# A nanobody at the end of a helix

An aspartate sits in the last turn of a helix, just before the chain runs into a loop. It marks our site on a polymerase nucleotidyl transferase domain-containing protein from Bacillaceae, against which we compare a series of nanobody variants. However believable they look, all the structures and binding effects here are computed, not measured.

Here is the target: MKVLEKQIKESKKFLQEEYGIKKIGIFGSYARNEQQDSSDVDILIESEKALGLEFLSIKYYLEDKLGMKVDLATETMLKPQLREQILKEIVYLWDDTE

And here is the starting nanobody: QVQLVESGGALVQPGGSLRLSCAASGFTDIPLGNRWYRQAPGKEREWVAGIYRIPPETSYEDSVEGRFTISRDDARNTVYLQMNSLKPEDTAVYYCTKSVIDIVSDRLEIYWGQGTQVTVSS

Folding the sequences together gives this model.
Amino acid sequence: MKVLEKQIKESKKFLQEEYGIKKIGIFGSYARNEQQDSSDVDILIESEKALGLEFLSIKYYLEDKLGMKVDLATETMLKPQLREQILKEIVYLWDDTE
Amino acid sequence: QVQLVESGGALVQPGGSLRLSCAASGFTDIPLGNRWYRQAPGKEREWVAGIYRIPPETSYEDSVEGRFTISRDDARNTVYLQMNSLKPEDTAVYYCTKSVIDIVSDRLEIYWGQGTQVTVSS
């Protein structure tokens, strides 16, 4: 958990400058400290721009940086019935939304 | 057949230095970053250092920052870990990993070496 948080915090400048990412958080099993070694890490991002193919680029950047499989999502990709639960457990590592 | 082989582990005195190597062969996929992990007897495996490609960066676990340096030689398909000012606490089996994108599936694949023993003792 500490290593994961450090690495995502180190990603801030690159993600903001290259992709306009305004916030990033961890949810799911890693946020609940229930993860297994094979677990994907669930990551929520918010961007000020619409993401097309850049979504995959961000996913691969994070997988490279973390050395882990990443399940990447934006808030609009979350099913409404799950959104409340996810937002209760999410751990934001940085949030520069204005 | 893809293969990662660590080498360079040895017995050294406290304050000594070692350079570990991680040679890669058989890879045809798109390369991503490399990492070093270590595992001491009876303890969980821990991340030590990483070197990435997109963008080119390095990062280190706090207890080794300033003492260890990760580097890469693409011509030799080899990643190194230079370890200086070694302490008894650095005693562990050191593992390297290589991340790639499988060109067929576009999926992340992570490969592990079998490890090399580093022992820091007087």

We number sequentially along each chain, without an antibody numbering scheme. Our aspartate is target Asp64, and the binder's CDR1 and CDR2 loops gather around it. CDR3 lies against target Tyr60, Glu63, Met68 and Lys69, while the framework reaches Val3 and Lys6 on another target helix. Each design builds on the current lead, the best so far, and is judged against it.

## CDR3 and the target loop

Leu108 to His, in CDR3, is likely a wash for predicted binding. Leucine rests against target Glu63, Met68 and Lys69. Histidine keeps these neighbours, adds Gly67 and hydrogen-bonds to the Met68 backbone. The cost of burying a polar ring may cancel that gain, and leucine stays.

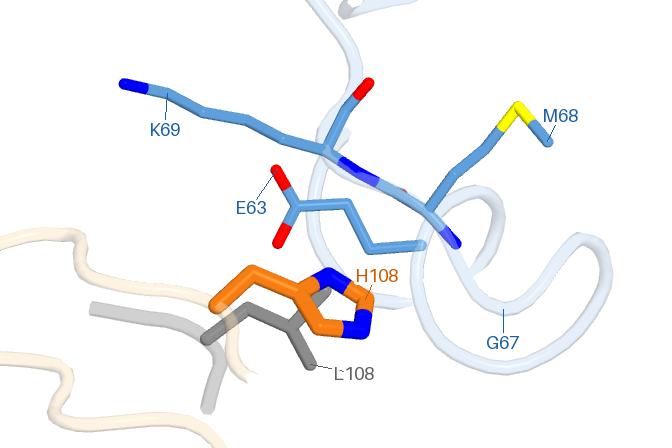
Binder Leu108 (gray) to His (orange), with target Glu63, Gly67, Met68 and Lys69 in blue. Here and below, any dashes link polar atoms that lie close in one sampled model; the text follows the consensus of the predictions, so the two can differ.

Ile110 to Phe, also in CDR3, versus the current lead: far stronger predicted binding. Isoleucine only grazes target Gly67 and Met68, whereas the ring settles against both, plus Glu63 and Lys69. Its broad face probably seats the binder better, since Arg35 gains a salt bridge and Ser99 a hydrogen bond to target Asp64. We carry Phe110 forward.

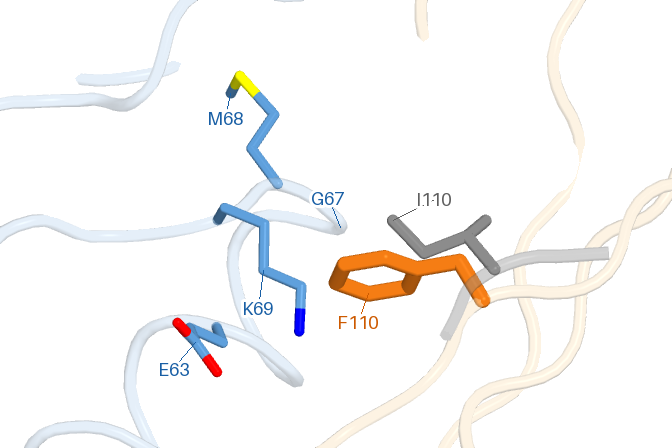
Ile110 to Phe, beside target Glu63, Gly67, Met68 and Lys69.

## CDR2 and CDR3 along the helices

The Pro55 to Glu variant, changed in CDR2, is predicted to bind better. Proline leans on target Phe14, while glutamate makes a backbone hydrogen bond to target Tyr61. Next door, binder Ile54 now engages target Phe14, Tyr61 and Lys65, although binder Glu57 loses its salt bridge to Lys65. A freer backbone may matter more here than the charge. Glu55 joins the lead.

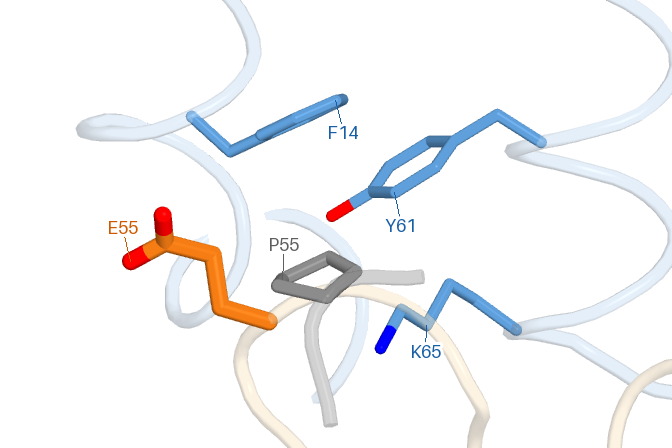
Pro55 to Glu, with target Phe14, Tyr61 and Lys65.

Benchmarked against the current lead, a design combining Glu55 to Lys with Ser99 to Asp and Arg107 to Tyr in CDR3 ranks far lower for predicted binding. No reliable bound structure emerges. Ser99 hydrogen-bonds to target Asp64 in the lead, so an aspartate could bring repulsion, but we cannot separate the three substitutions.

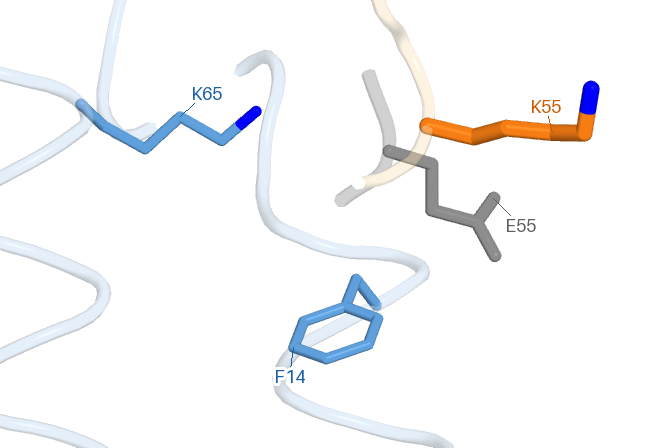
Glu55 to Lys, overlaid on the earlier pose near target Phe14 and Lys65.

With Ile101 to Leu in CDR3, the binder is expected to hold the target as before. Leucine lies against target Tyr60, which isoleucine hardly reaches, but that closer fit brings no evident benefit. The lead stands.

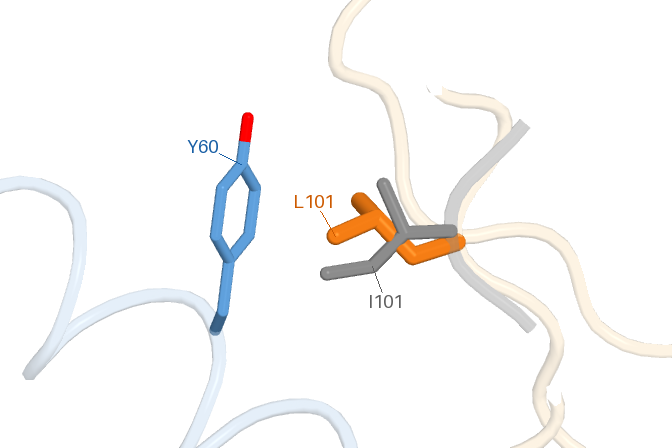
Ile101 to Leu, beside target Tyr60.

## Around target Asp64 and Lys65

Gly33 to Ala in CDR1, with Tyr52 to Val in CDR2 and Arg107 to Glu, is a large predicted setback. The variant cannot be placed with confidence. In the lead, the Gly33 backbone bonds to target Asp64, and Tyr52 covers Asp64 and Lys65. Crowding the former or shrinking the latter could spoil that fit.

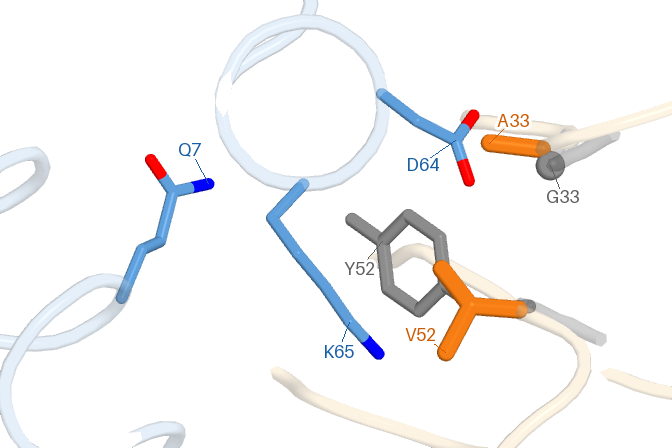
Tyr52 to Val and Gly33 to Ala, overlaid on the earlier pose with target Gln7, Asp64 and Lys65.

The design with Gly33 to Tyr, Pro56 to Thr in CDR2 and Asp106 to Thr in CDR3 binds far worse, the prediction says. The original residues make backbone hydrogen bonds to target Asp64, Lys65 and Tyr60, respectively. Tyrosine may not fit where glycine approaches so closely, though we have no trustworthy structure to check.

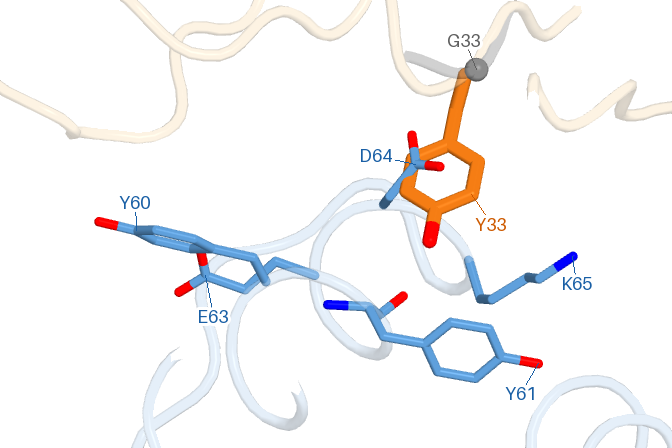
Gly33 to Tyr, overlaid on the earlier pose by target Tyr60, Tyr61, Glu63, Asp64 and Lys65.

Set against the current lead, Leu32 to Asn and Arg35 to Ser in CDR1, plus Ser59 to Asn in CDR2, rank far lower for computed binding. In the lead, Leu32 touches target Asp64, Arg35 pairs with its charge, and Ser59 bonds to target Glu10. The variant's placement is uncertain, but a loosened hold on Asp64 is a plausible cause.

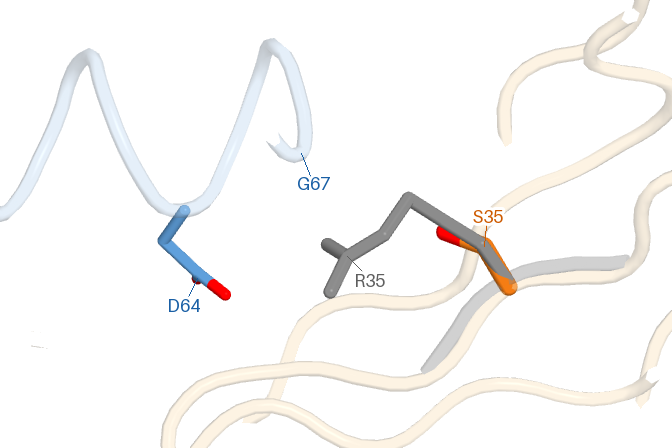
Arg35 to Ser, overlaid on the earlier pose near target Asp64 and Gly67.

## The flanks of the site

Once Glu55 becomes Tyr, Pro56 becomes Lys and Leu108 becomes Met, the binder is predicted to bind far more loosely. Tyrosine meets target Phe14 and Tyr61, but lysine gives up proline's contacts with Glu10, Ser11 and Lys65. Leu108 by now touches target Tyr60, Glu63, Asp64 and Lys69, and methionine retains only Glu63. Together, the losses seem to outweigh the new aromatic packing.

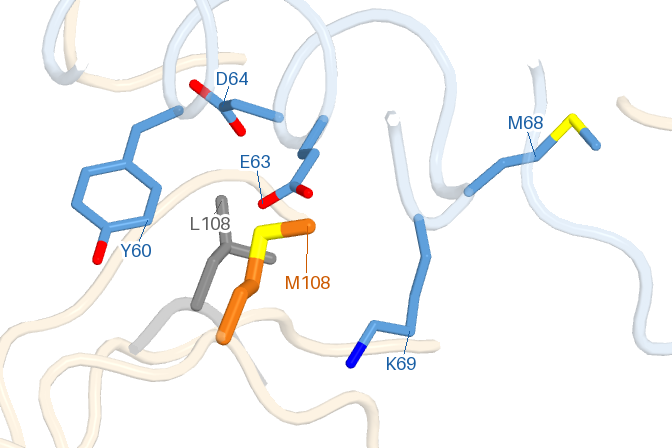
Leu108 to Met, with target Tyr60, Glu63, Asp64, Met68 and Lys69.

Leu108 to Phe alone is likely a setback for modelled binding. The backbone bond to target Lys69 survives, but contact with target Tyr60 goes, and binder Phe110 comes away from Glu63 and Met68. The two large rings may compete for one surface.

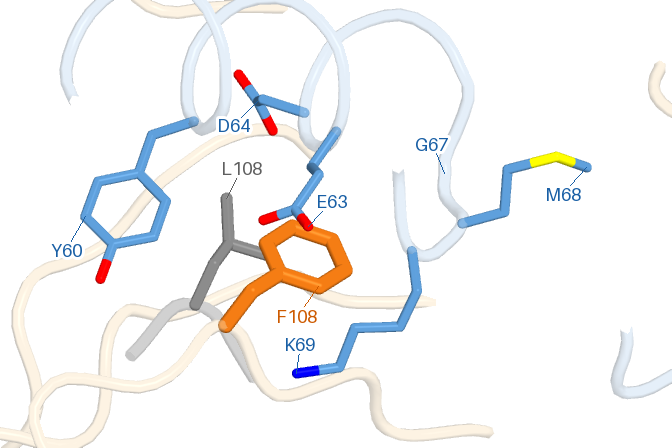
Leu108 to Phe, among target Tyr60, Glu63, Asp64, Gly67, Met68 and Lys69.

Ile54 to Trp, in CDR2, versus the current lead: weaker in prediction. Isoleucine spans target Phe14 and Tyr61. Tryptophan keeps Tyr61 but leaves Phe14 for target Tyr60 and Asp64. Perhaps its bulk fits poorly between the helices despite the added contacts.

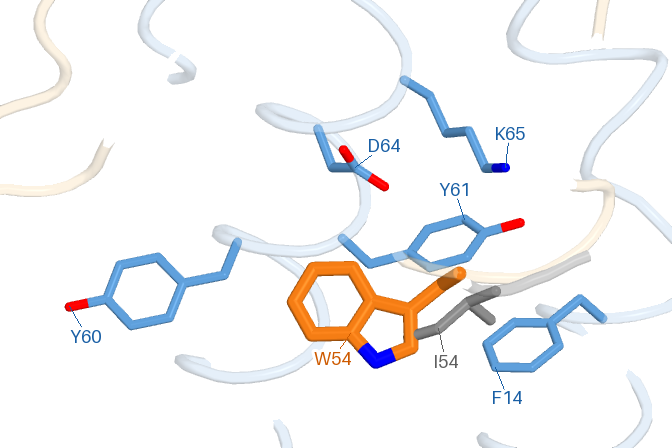
Ile54 to Trp, with target Phe14, Tyr60, Tyr61, Asp64 and Lys65.

The variant combining Glu57 to Asp in CDR2, Leu108 to Val and Phe110 to Tyr is expected to bind far worse. Position 57 makes little contact either way. Valine merely brushes target Met68 and Lys69, and tyrosine keeps only Gly67 among phenylalanine's partners. Target Asp64 also loses its salt bridge to Arg35 and its bond to Ser99, suggesting that the disturbance reaches the centre.

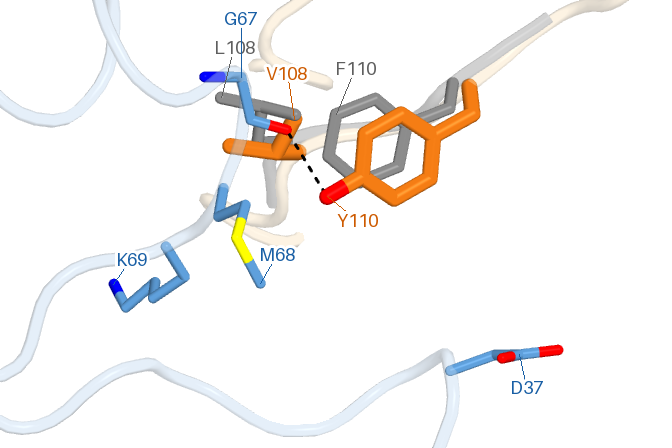
Phe110 to Tyr and Leu108 to Val, with the old binder overlaid on the new pose near target Gly67, Met68 and Lys69.

## CDR1 at the helix end

Compared with the current lead, Arg35 to Ser alone ranks far lower for predicted binding. Arginine engages both the side chain and backbone of target Asp64 and rests on Gly67. Serine, short and neutral, presumably cannot do this, and no dependable complex emerges. This time we can assign the loss to one substitution.

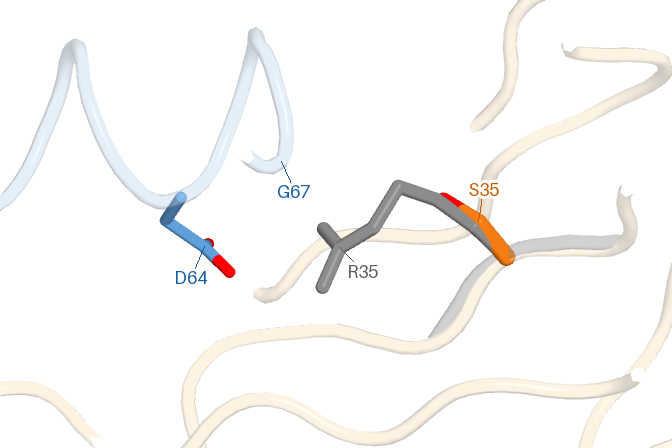
Arg35 to Ser, superimposed on the earlier pose with target Asp64 and Gly67.

With Arg35 to Lys, Pro56 to Ser and Phe110 to Thr, the binder is expected to hold far more loosely. Its position is unresolved. Lysine keeps the charge but lacks arginine's forked hydrogen-bonding group, and the other substitutions remove rings that lie against the target. Any of them could contribute.

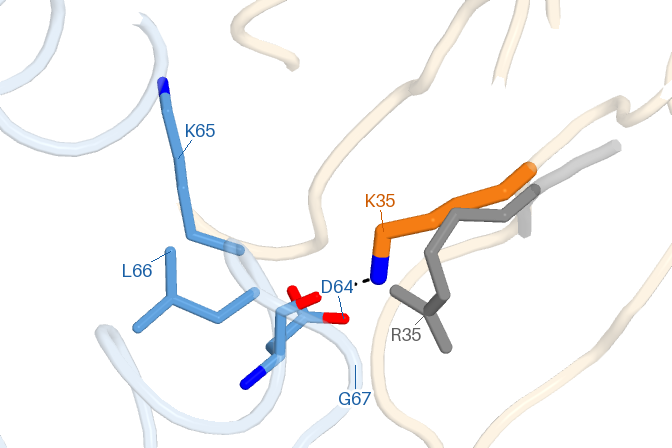
Arg35 to Lys, beside target Asp64, Lys65, Leu66 and Gly67.

## CDR3 beside target Tyr60

Arg107 to Gln is predicted to be a wash. Arginine skims target Tyr60 and Lys69, whereas glutamine hydrogen-bonds to Lys69. A bond at this edge may be worth little more than one to water, and Arg107 stays.

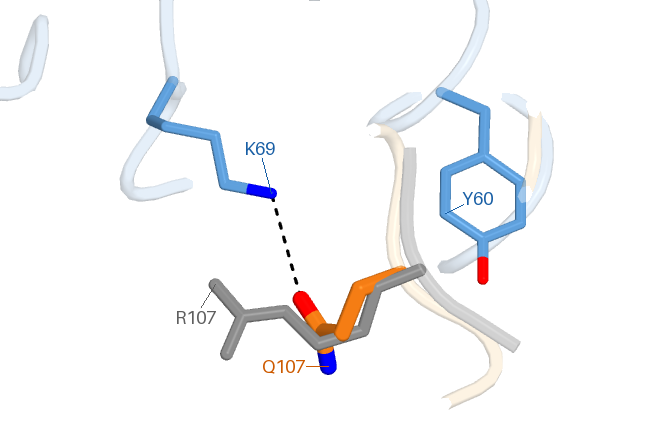
Arg107 to Gln, with target Tyr60 and Lys69.

Ile101 to Leu, Asp106 to Pro and Leu108 to Val, versus the current lead: stronger computed binding. Leu101 settles onto target Tyr60, and Val108 retains packing against Tyr60 and Glu63. The backbone bonds from positions 106 and 108 disappear, so contacts alone do not explain the gain. Proline might stiffen the loop usefully, but its effect is not isolated. All three go forward.

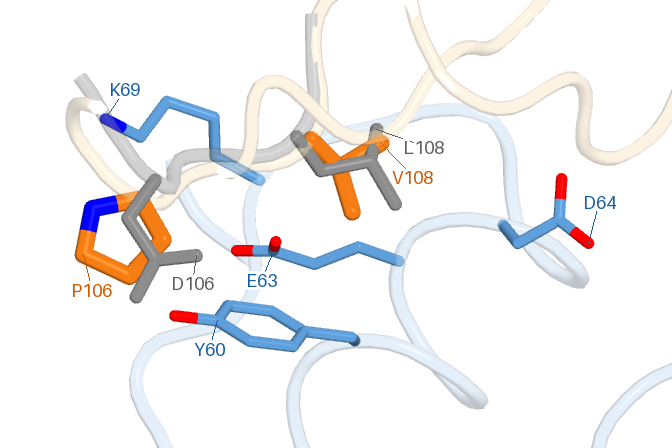
Leu108 to Val and Asp106 to Pro, with target Tyr60, Glu63, Asp64 and Lys69.

## CDR2 between the helices

The Ile54 to Ala variant is predicted to bind about equally. Alanine preserves the contacts with target Phe14 and Tyr61 and the backbone bond to Lys65, so backbone placement may count for more than a large side chain. The lead keeps isoleucine.

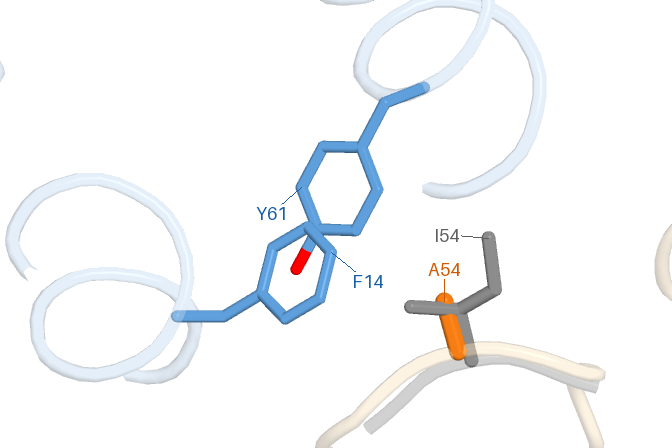
Ile54 to Ala, beside target Phe14 and Tyr61.

Benchmarked against the current lead, Tyr52 to Glu, Pro56 to Trp and Arg107 to Tyr together rank far lower for predicted binding. With no convincing bound arrangement, we can only infer why. Glutamate replaces a ring against target Asp64 with a like charge, and tryptophan may crowd proline's place by target Glu10 and Ser11.

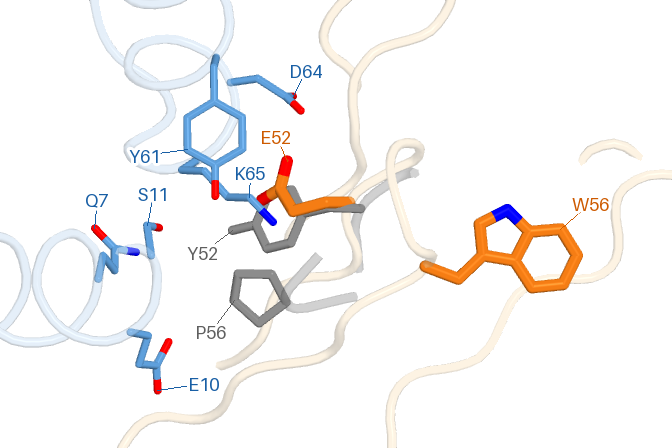
Tyr52 to Glu and Pro56 to Trp, overlaid on the earlier pose with target Gln7, Glu10, Ser11, Tyr61, Asp64 and Lys65.

## The whole interface

The best design carries Pro55 to Glu, Ile101 to Leu, Asp106 to Pro, Leu108 to Val and Ile110 to Phe. Its interface is confidently modelled, and its predicted binding is far better than the start's.

Here is its sequence: QVQLVESGGALVQPGGSLRLSCAASGFTDIPLGNRWYRQAPGKEREWVAGIYRIEPETSYEDSVEGRFTISRDDARNTVYLQMNSLKPEDTAVYYCTKSVLDIVSPRVEFYWGQGTQVTVSS

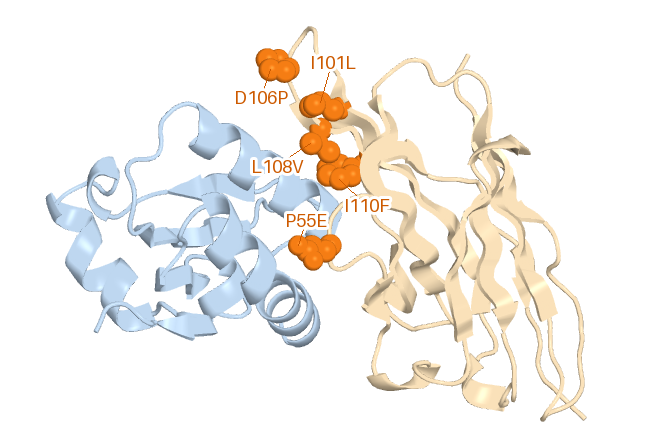
The final complex, with the target pale blue, the binder pale orange and the side chains that differ from the start as orange spheres.

So what does this target want? The predictions favor a binder that surrounds target Asp64, with Arg35 supplying positive charge and reach, Ser99 and the Gly33 backbone supplying hydrogen bonds, and Leu32 and Tyr52 supplying cover. They favor phenylalanine at binder position 110, against the loop after the helix. On the flanks, they prefer glutamate to proline at 55, a small or medium nonpolar side chain at 54, and Leu101, Pro106 and Val108 as a set by target Tyr60.

They disfavor serine at binder position 35, tryptophan at 54 and phenylalanine at 108. Replacing Gly33, Tyr52 or Pro56, or putting an acid at 99, also looks risky, though that evidence comes only from combined substitutions. An extra hydrogen bond at the rim earns little in these predictions, which favor keeping the hold on Asp64 intact and fitting the packing around it.